# Mutating a nanobody against holo-[acyl-carrier-protein] synthase

The target was bacterial holo-[acyl-carrier-protein] synthase: MKAWTTMIIGIGTDIIEIERIAKSHRQYGNKFLTRIFTQEEIRYAMAKKNPYPSLAVRFAAKEALIKATREGKFHNFDWLEAAIDTQNNGVPHFRFQNALARFLENATVHVSLSHSQHYAAATVVIEKI

The starting nanobody, numbered sequentially along its chain: EVQLQASGGGLVQAGGSLRLSCAASGSIRYIKTMAWYRQSPGKERELVAKSGIGSATYADSVKGRFTISNDAAKNTVDLQMNSLKPEDTAVYYCNASVRPANPDDLIIEDVWGQGTQVTVSS

Predicted structure:
């Protein structure tokens, strides 16, 4: 079996105030949520007493993903094509669908999430085999 | 406020070519997707071409004749229309899903441009 060399082709990070997520939800309701988060992501977050840290880290993860693709102003994918899944022992990872899944099929995408009382952060690294 | 301006329409004979351009202006953080739709008299607006990461989507009636392309430097999406047929006569509209640059607003908006008329004579 031959050893494979990978190359990092992109990295992105995003930091967002959790209150901005809460404010957007209060202002726009489900229009805000359903254009950004999958039904699974909404269900996971809204099951918590305070859903906003979970929503905020997922927002930051998708922003970081956009930056990591290095596509600039034209991102050419729907945010619903990416979702953070945490059912595997609580460790977050991306699940992709549709055109984004095809675009990333030969890549490994790493994500790390963190939040404090007021801020959420995410970092995304894209490697290609 | 984000605005879209479509241009490049006109009158052309069957078999001819036209290039439509859709320019986005205003305070834009980023553009998720851009698309071209068309509407003939008495019909509903239909998708013609849609940009996508990695590849574009086309209506079956235009595949092989139309090509969508981006120009990030100009903030434009163009539709190259070759081998035009009278059936391609329509008002063509561009559409984008955008994130405005407003730091307090996290919403994603759908924006439509004004139409540009394409008329293909036989």
């Amino acid at each position: 079996m031959k050893a494979w060399t990978t190359m990092i082709i992109g990295i992105g990070t995003d930091i967002i105030e959790i209150e901005r997520i809460a404010k957007s939800h209060r202002q726009y309701g489900n229009k805000f949520l359903t254009r950004i988060f999958t039904q699974e992501e909404i269900r996971y977050a809204m099951a918590k007493k305070n859903p906003y840290p979970s929503l905020a880290v997922r927002f930051a993860a998708k922003e970081a993903l956009i930056k990591a693709t290095r596509e600039g102003k034209f991102h050419n994918f729907d945010w619903l094509e990416a979702a953070i899944d945490t059912q595997n022992n609580g460790v977050p990872h991306f699940r992709f669908q549709n055109a984004l899944a095809r675009f990333l099929e030969n890549a490994t995408v790493h994500v790390s999430l963190s939040h404090s009382q007021h801020y959420a952060a995410a970092t995304v690294v894209i490697e290609k085999i | 406020e984000v605005q879209l301006q479509a241009s490049g329409g006109g009158l052309v004979q069957a078999g001819g070519s036209l290039r439509l351009s859709c320019a986005a202006s205003g305070s834009i953080r980023y553009i998720k997707t851009m698309a071209w739709y068309r509407q003939s008299p008495g019909k509903e607006r239909e998708l013609v071409a849609k940009s996508g990461i990695g590849s574009a989507t086309y209506a079956d009636s235009v595949k092989g004749r139309f090509t969508i392309s981006n120009d990030a430097a100009k903030n434009t999406v163009d539709l190259q229309m070759n081998s035009l047929k009278p059936e391609d006569t329509a008002v063509y509209y561009c559409n984008a899903s955008v994130r405005p640059a407003n730091p307090d607003d996290l919403i994603i908006e759908d924006v439509w441009g004004q139409g540009t008329q394409v008329t293909v004579s036989s």

All structures and effects reported here were computed, not measured.

1. The first mutant was I28N/Y30P/G54D. In CDR1, Y30 had rested against the target's I66, K73, H75 and W79, while I28 and CDR2's G54 only grazed the target. There was reason to expect much weaker binding, and the starting design remained the reference. No reliable complex emerged, leaving the three effects unresolved.

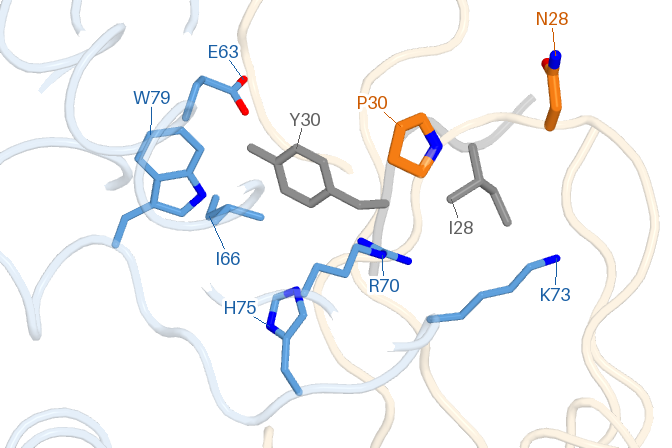
Y30P and I28N near target I66, K73, H75 and W79, with old side chains gray, new ones orange and target residues blue. Here and below, any dashes link polar atoms that lie close in one sampled model; the text follows the consensus of the predictions, so the two can differ.

2. I53D/L106K replaced two aliphatic residues. CDR2's I53 had touched target E71, N76, F77, L100 and F103; CDR3's L106 had touched target I16, R20, I21, S24, F32 and F59. The predicted takeaway was that binding deteriorated sharply. No credible pose was found, probably because burying charges in these largely nonpolar sites is costly.

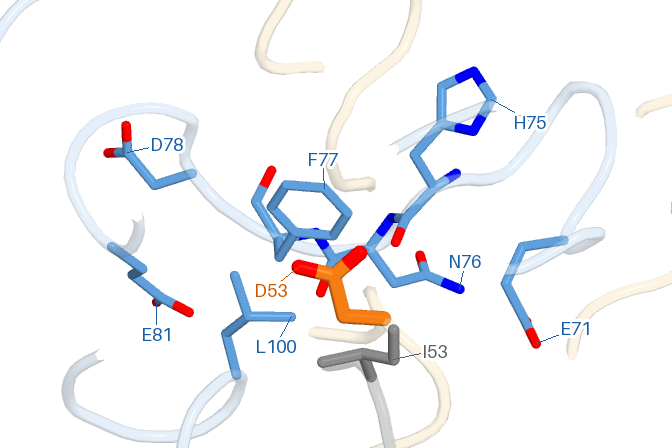
I53D, laid onto the earlier pose, near target E71, N76, F77 and L100.

3. In K32T/I107V, CDR1's K32 had formed a salt bridge with target D78 and touched W79, while CDR3's I107 had met target Y28 and K31. Our model estimated that the pair boosted binding, and it became the reference. T32 kept the backbone hydrogen bonds to target N76 and F77 and touched H75, V107 stayed on target Y28, and binder D110 paired with target R35. Threonine's preference for an extended backbone may have suited this strand-like pairing.

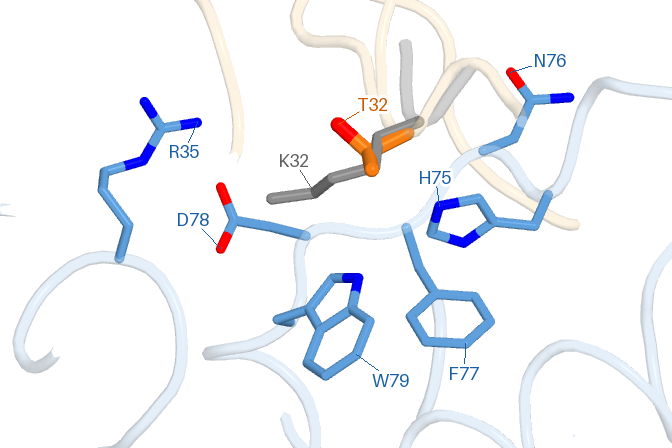
K32T beside target H75, N76, F77, D78 and W79.

4. Y30L/L106P/I108V altered Y30, now hydrogen-bonded to target E63, along with L106 in its nonpolar pocket and I108, which lay against target R35, I36 and W79. Far weaker binding was expected. The pose shifted, L30 found no lasting partner, and V108 met target R35, I36 and F59. P106 lay on target Y28 instead, so vacating the pocket was a likely cost.

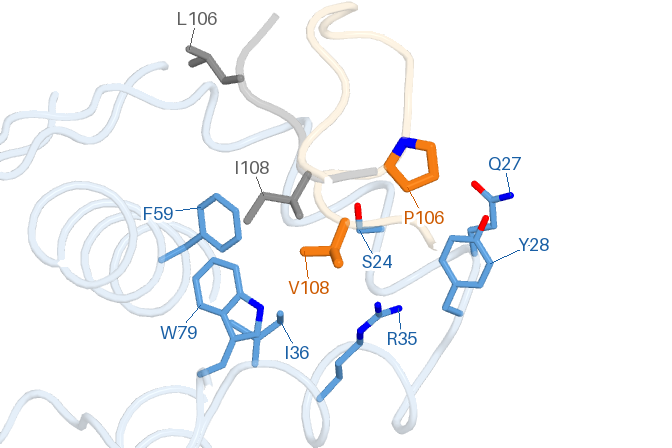
L106P and I108V near target Y28, R35, I36 and F59, with the old binder laid onto the new pose.

5. T33V/I53T/V107L changed residues that had touched, respectively, the target's F77, its patch around L100 and F103, and its Y28. The takeaway from the prediction was that binding deteriorated. V33 and L107 gained neighbors, but T53 lost target F77 and L100 while adding a hydrogen bond to the N76 backbone. That bond perhaps failed to repay the lost nonpolar contact.

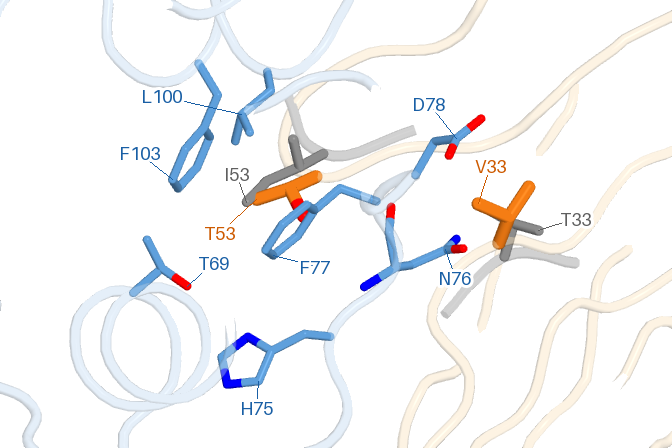
I53T and T33V near target N76, F77, D78, L100 and F103.

6. G52A/I53F/R99E enlarged G52, which skirted target N76, and I53 on the nonpolar patch, and reversed the charge of CDR3's R99, the partner of target E63. The model estimated greatly diminished binding and offered no dependable pose. Crowding in CDR2 and repulsion from E63 were both plausible causes.

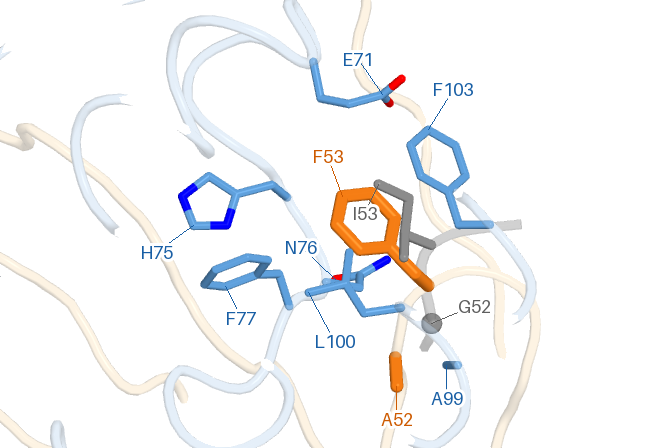
I53F and G52A near target N76, F77, L100 and F103.

7. A56S/N102P/D110W changed two loop residues without lasting contacts, plus D110, which was salt-bridged to target R35. There was reason to expect stronger binding, and this mutant became the reference. S56 and P102 remained free, W110 lay against R35, and binder D105 paired with target R20. Tryptophan can stack favorably on arginine, although proline might also have helped by stiffening CDR3.

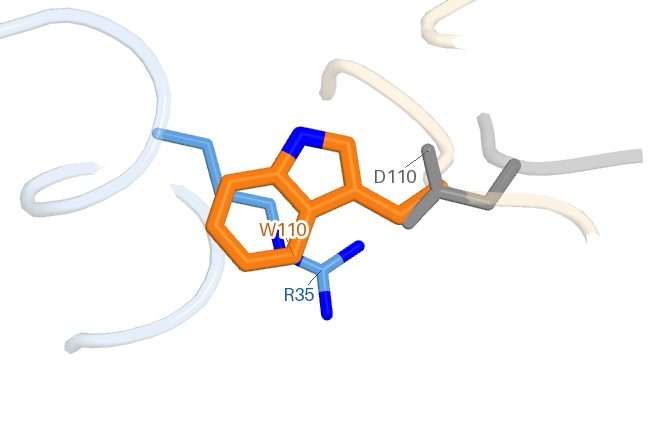
D110W beside target R35.

8. In R29S/T57N, CDR1's R29 had only brushed target E63 and K73, and CDR2's T57 had no regular partner. The computed takeaway was that binding held about steady, and the reference was retained. Neither new residue made a substantial contact, suggesting that both positions were peripheral in this pose.

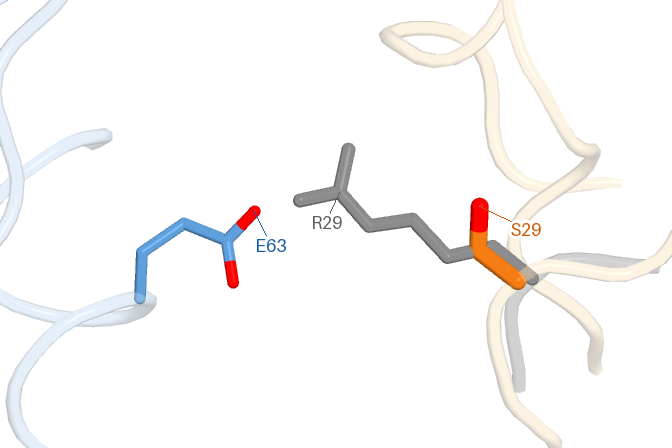
R29S near target E63.

9. T32K/W110D restored two starting residues, replacing the threonine that paired with the target backbone and the tryptophan on target R35. Our model estimated much diminished binding. D110 regained its salt bridge, but K32 touched target H75 and W79 without the backbone bonds, and binder T33 lost target F77 and D78. Disruption of that pairing probably contributed.

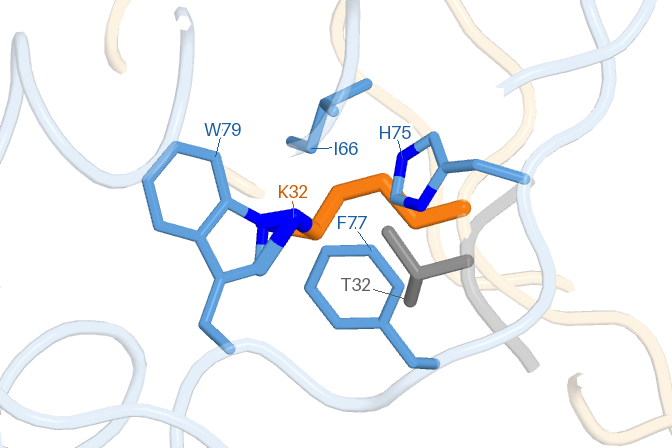
T32K near target H75, F77 and W79.

10. G54M/I108G enlarged a glycine at the edge of target F103 and removed the side chain resting on target I36 and W79. Binding was expected to be far weaker. The model could not place the binder with confidence; a crowded CDR2 turn or an emptied nonpolar site could have been responsible.

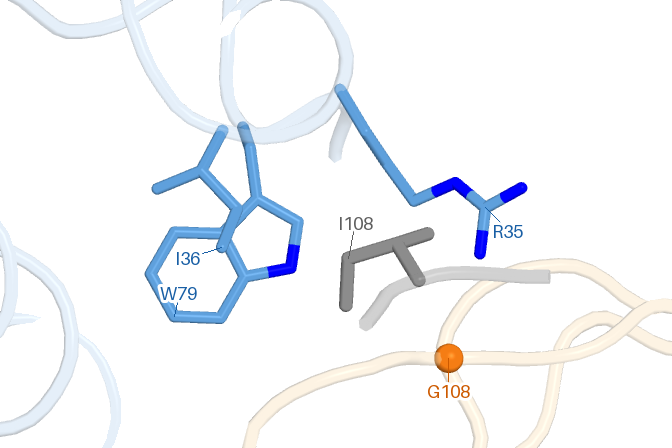
I108G near target R35, I36 and W79.

11. Y30F/L106P/I108P removed the hydroxyl bonded to target E63, the leucine in the pocket and the isoleucine whose backbone bonded to target R35. The forecast was that binding deteriorated severely. No trustworthy complex resulted. Two prolines, each lacking an amide hydrogen and restricting the backbone, may have distorted CDR3.

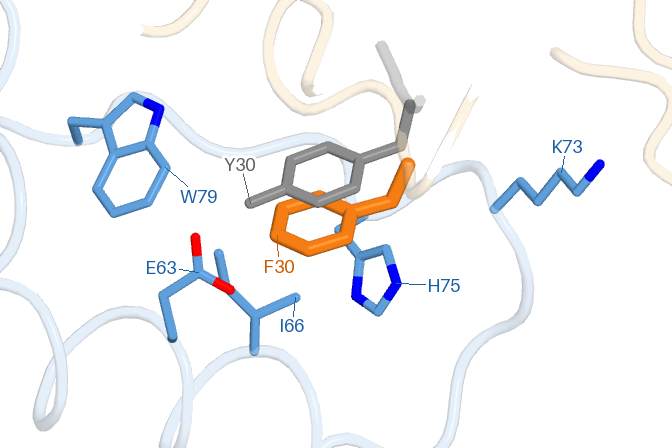
Y30F near target E63, I66, K73 and H75.

12. Y30R/T32M/V107G replaced Y30, which met target E63, I66 and H75; T32, bonded to target N76 and F77; and V107, on target Y28 and K31. The model estimated a large loss of binding. R30 had no stable partner, G107 scarcely reached target F32, and binder I31 lost its backbone bonds, although M32 kept its own. Loosening of both CDR1 and CDR3 was a possible cause.

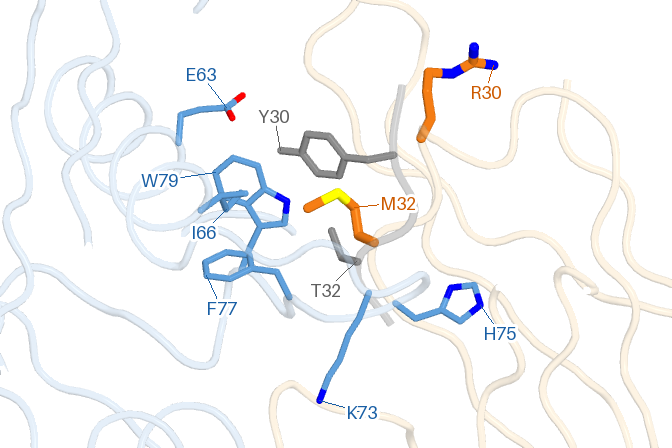
T32M and Y30R near target E63, H75, F77 and W79.

13. R29S/Y30R/P100L changed the peripheral R29, Y30 with its bond to target E63, and CDR3's P100, which had no persistent contact. There was reason to expect stronger binding, and the mutant became the reference. S29 and R30 stayed unengaged, but binder L100 settled on target Y28, binder K50 paired with target D78 and E81, and binder S56 bonded to target R102. Y30 was thus dispensable here. Since R29S had appeared in a neutral mutant and Y30R in a poor one, leucine on the aromatic ring was the likeliest benefit, though it was not tested alone.

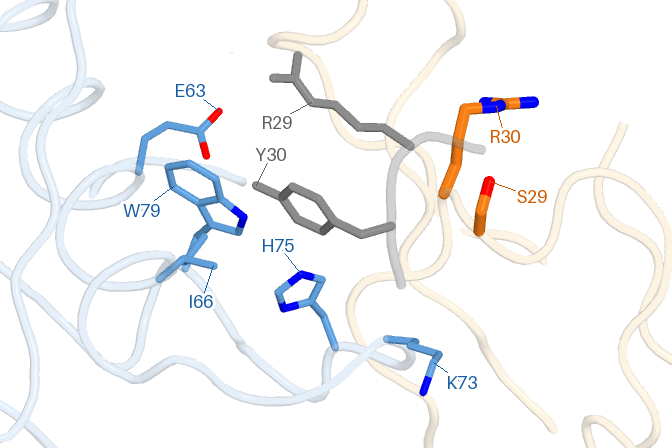
Y30R and R29S near target E63, I66, K73 and H75.

14. In T33S/L100F/E109S, T33 had touched target D78, binder L100 had covered target Y28, and E109 had formed salt bridges with target K31 and R35. The predicted takeaway was a steep deterioration in binding. F100 still met Y28, but both serines made only glancing contact. Losing the two salt bridges probably mattered.

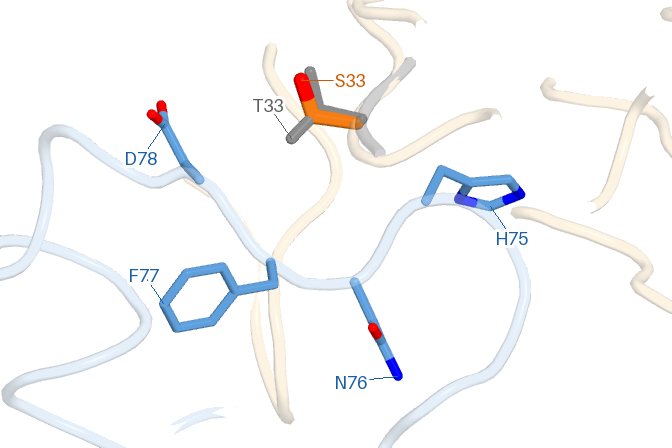
T33S near target H75, F77 and D78.

15. T57D/R99L changed T57, now skimming target E81 and R102, and R99, still paired with target E63. Our model estimated markedly diminished binding. D57 gained a salt bridge to R102 but sat close to the like charge of E81, while binder L99 had no steady partner. As with R99E, losing the pairing with E63 was a likely penalty.

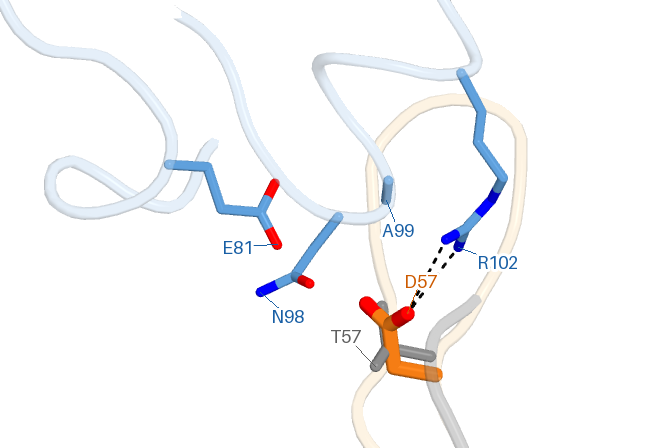
T57D near target E81, N98, A99 and R102.

16. K50S/D104H/L106T removed K50's salt bridges to target D78 and E81, the aspartate hydrogen-bonded to target Y28, and the pocket leucine. Much weaker binding was expected. No convincing pose remained, presumably because several anchors went at once.

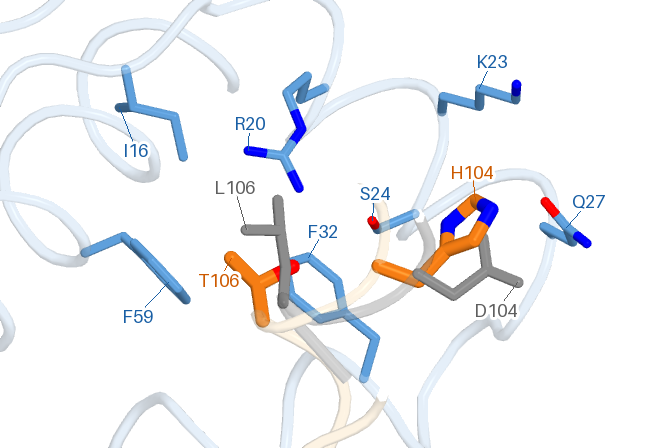
L106T and D104H, laid onto the earlier pose, near target I16, R20, S24 and F59.

17. P103L/D104N altered adjacent CDR3 residues: P103 had bonded through its backbone to target R20, and D104 to target Y28. The computed takeaway was that binding deteriorated greatly. Binder L103 made no lasting contact, and N104 bonded to target S24 instead. Proline and aspartate may together have held the loop tip in register.

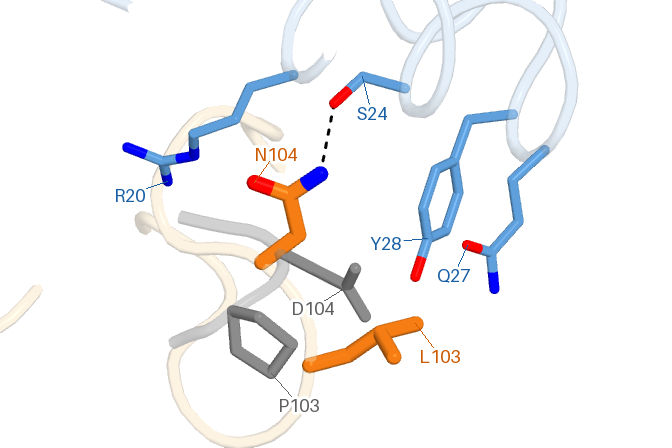
D104N and P103L near target R20, S24 and Y28.

18. T32M/G54L/W110D replaced T32, backbone-bonded to target F77; G54, beside target F103; and W110, on target R35. The model estimated strongly diminished binding. M32 bonded to target N76 instead and touched W79, L54 reached F103, and D110 paired with R35, but binder T33 lost target D78 and binder K50 lost target E81. The bulkier residues may have displaced these neighbors.

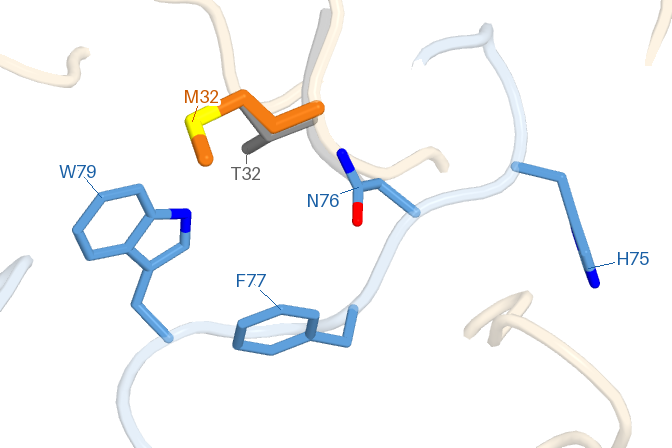
T32M near target H75, N76, F77 and W79.

The best design was mutant 13, which carried R29S/Y30R/K32T/A56S/P100L/N102P/I107V/D110W. It had a confidently modelled interface and was predicted to bind far better than the start.

Its sequence was: EVQLQASGGGLVQAGGSLRLSCAASGSISRITTMAWYRQSPGKERELVAKSGIGSSTYADSVKGRFTISNDAAKNTVDLQMNSLKPEDTAVYYCNASVRLAPPDDLVIEWVWGQGTQVTVSS

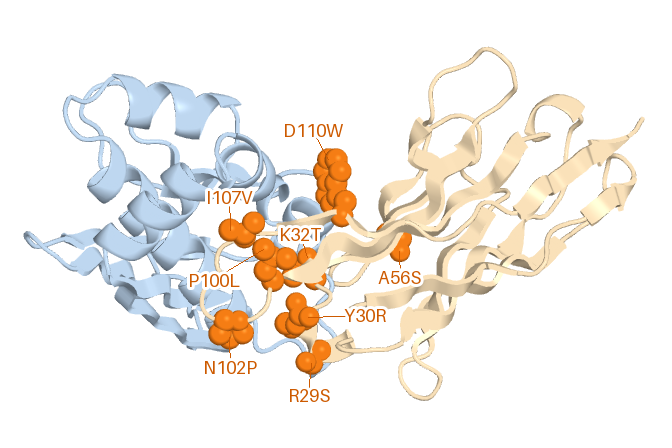
The final complex, with the target pale blue, the binder pale orange and side chains differing from the start as orange spheres.

Because the mutations came in groups, individual preferences remained inferences. The predictions favored aliphatic anchors on the binder: L106 among target I16, I21 and F59, I108 on target I36 and W79, and I53 against target L100 and F103. They also favored binder L100 and V107 on target Y28, W110 on target R35, and the compact T32 pairing with the backbone of the target loop at F77.

Around these, the predictions favored complementary polar groups: binder K50 for target D78 and E81, R99 for target E63, E109 for target K31 and R35, D105 for target R20, and D104 for target Y28, with binder P103 retained. Binder positions 29 and 30 needed no direct contact in the final design. The changes to avoid, on this computed evidence, were charged, polar or proline replacements of the aliphatic anchors, loss of the charge pairs at 50, 99 and 109, long side chains at 32, and added bulk at 52 to 54.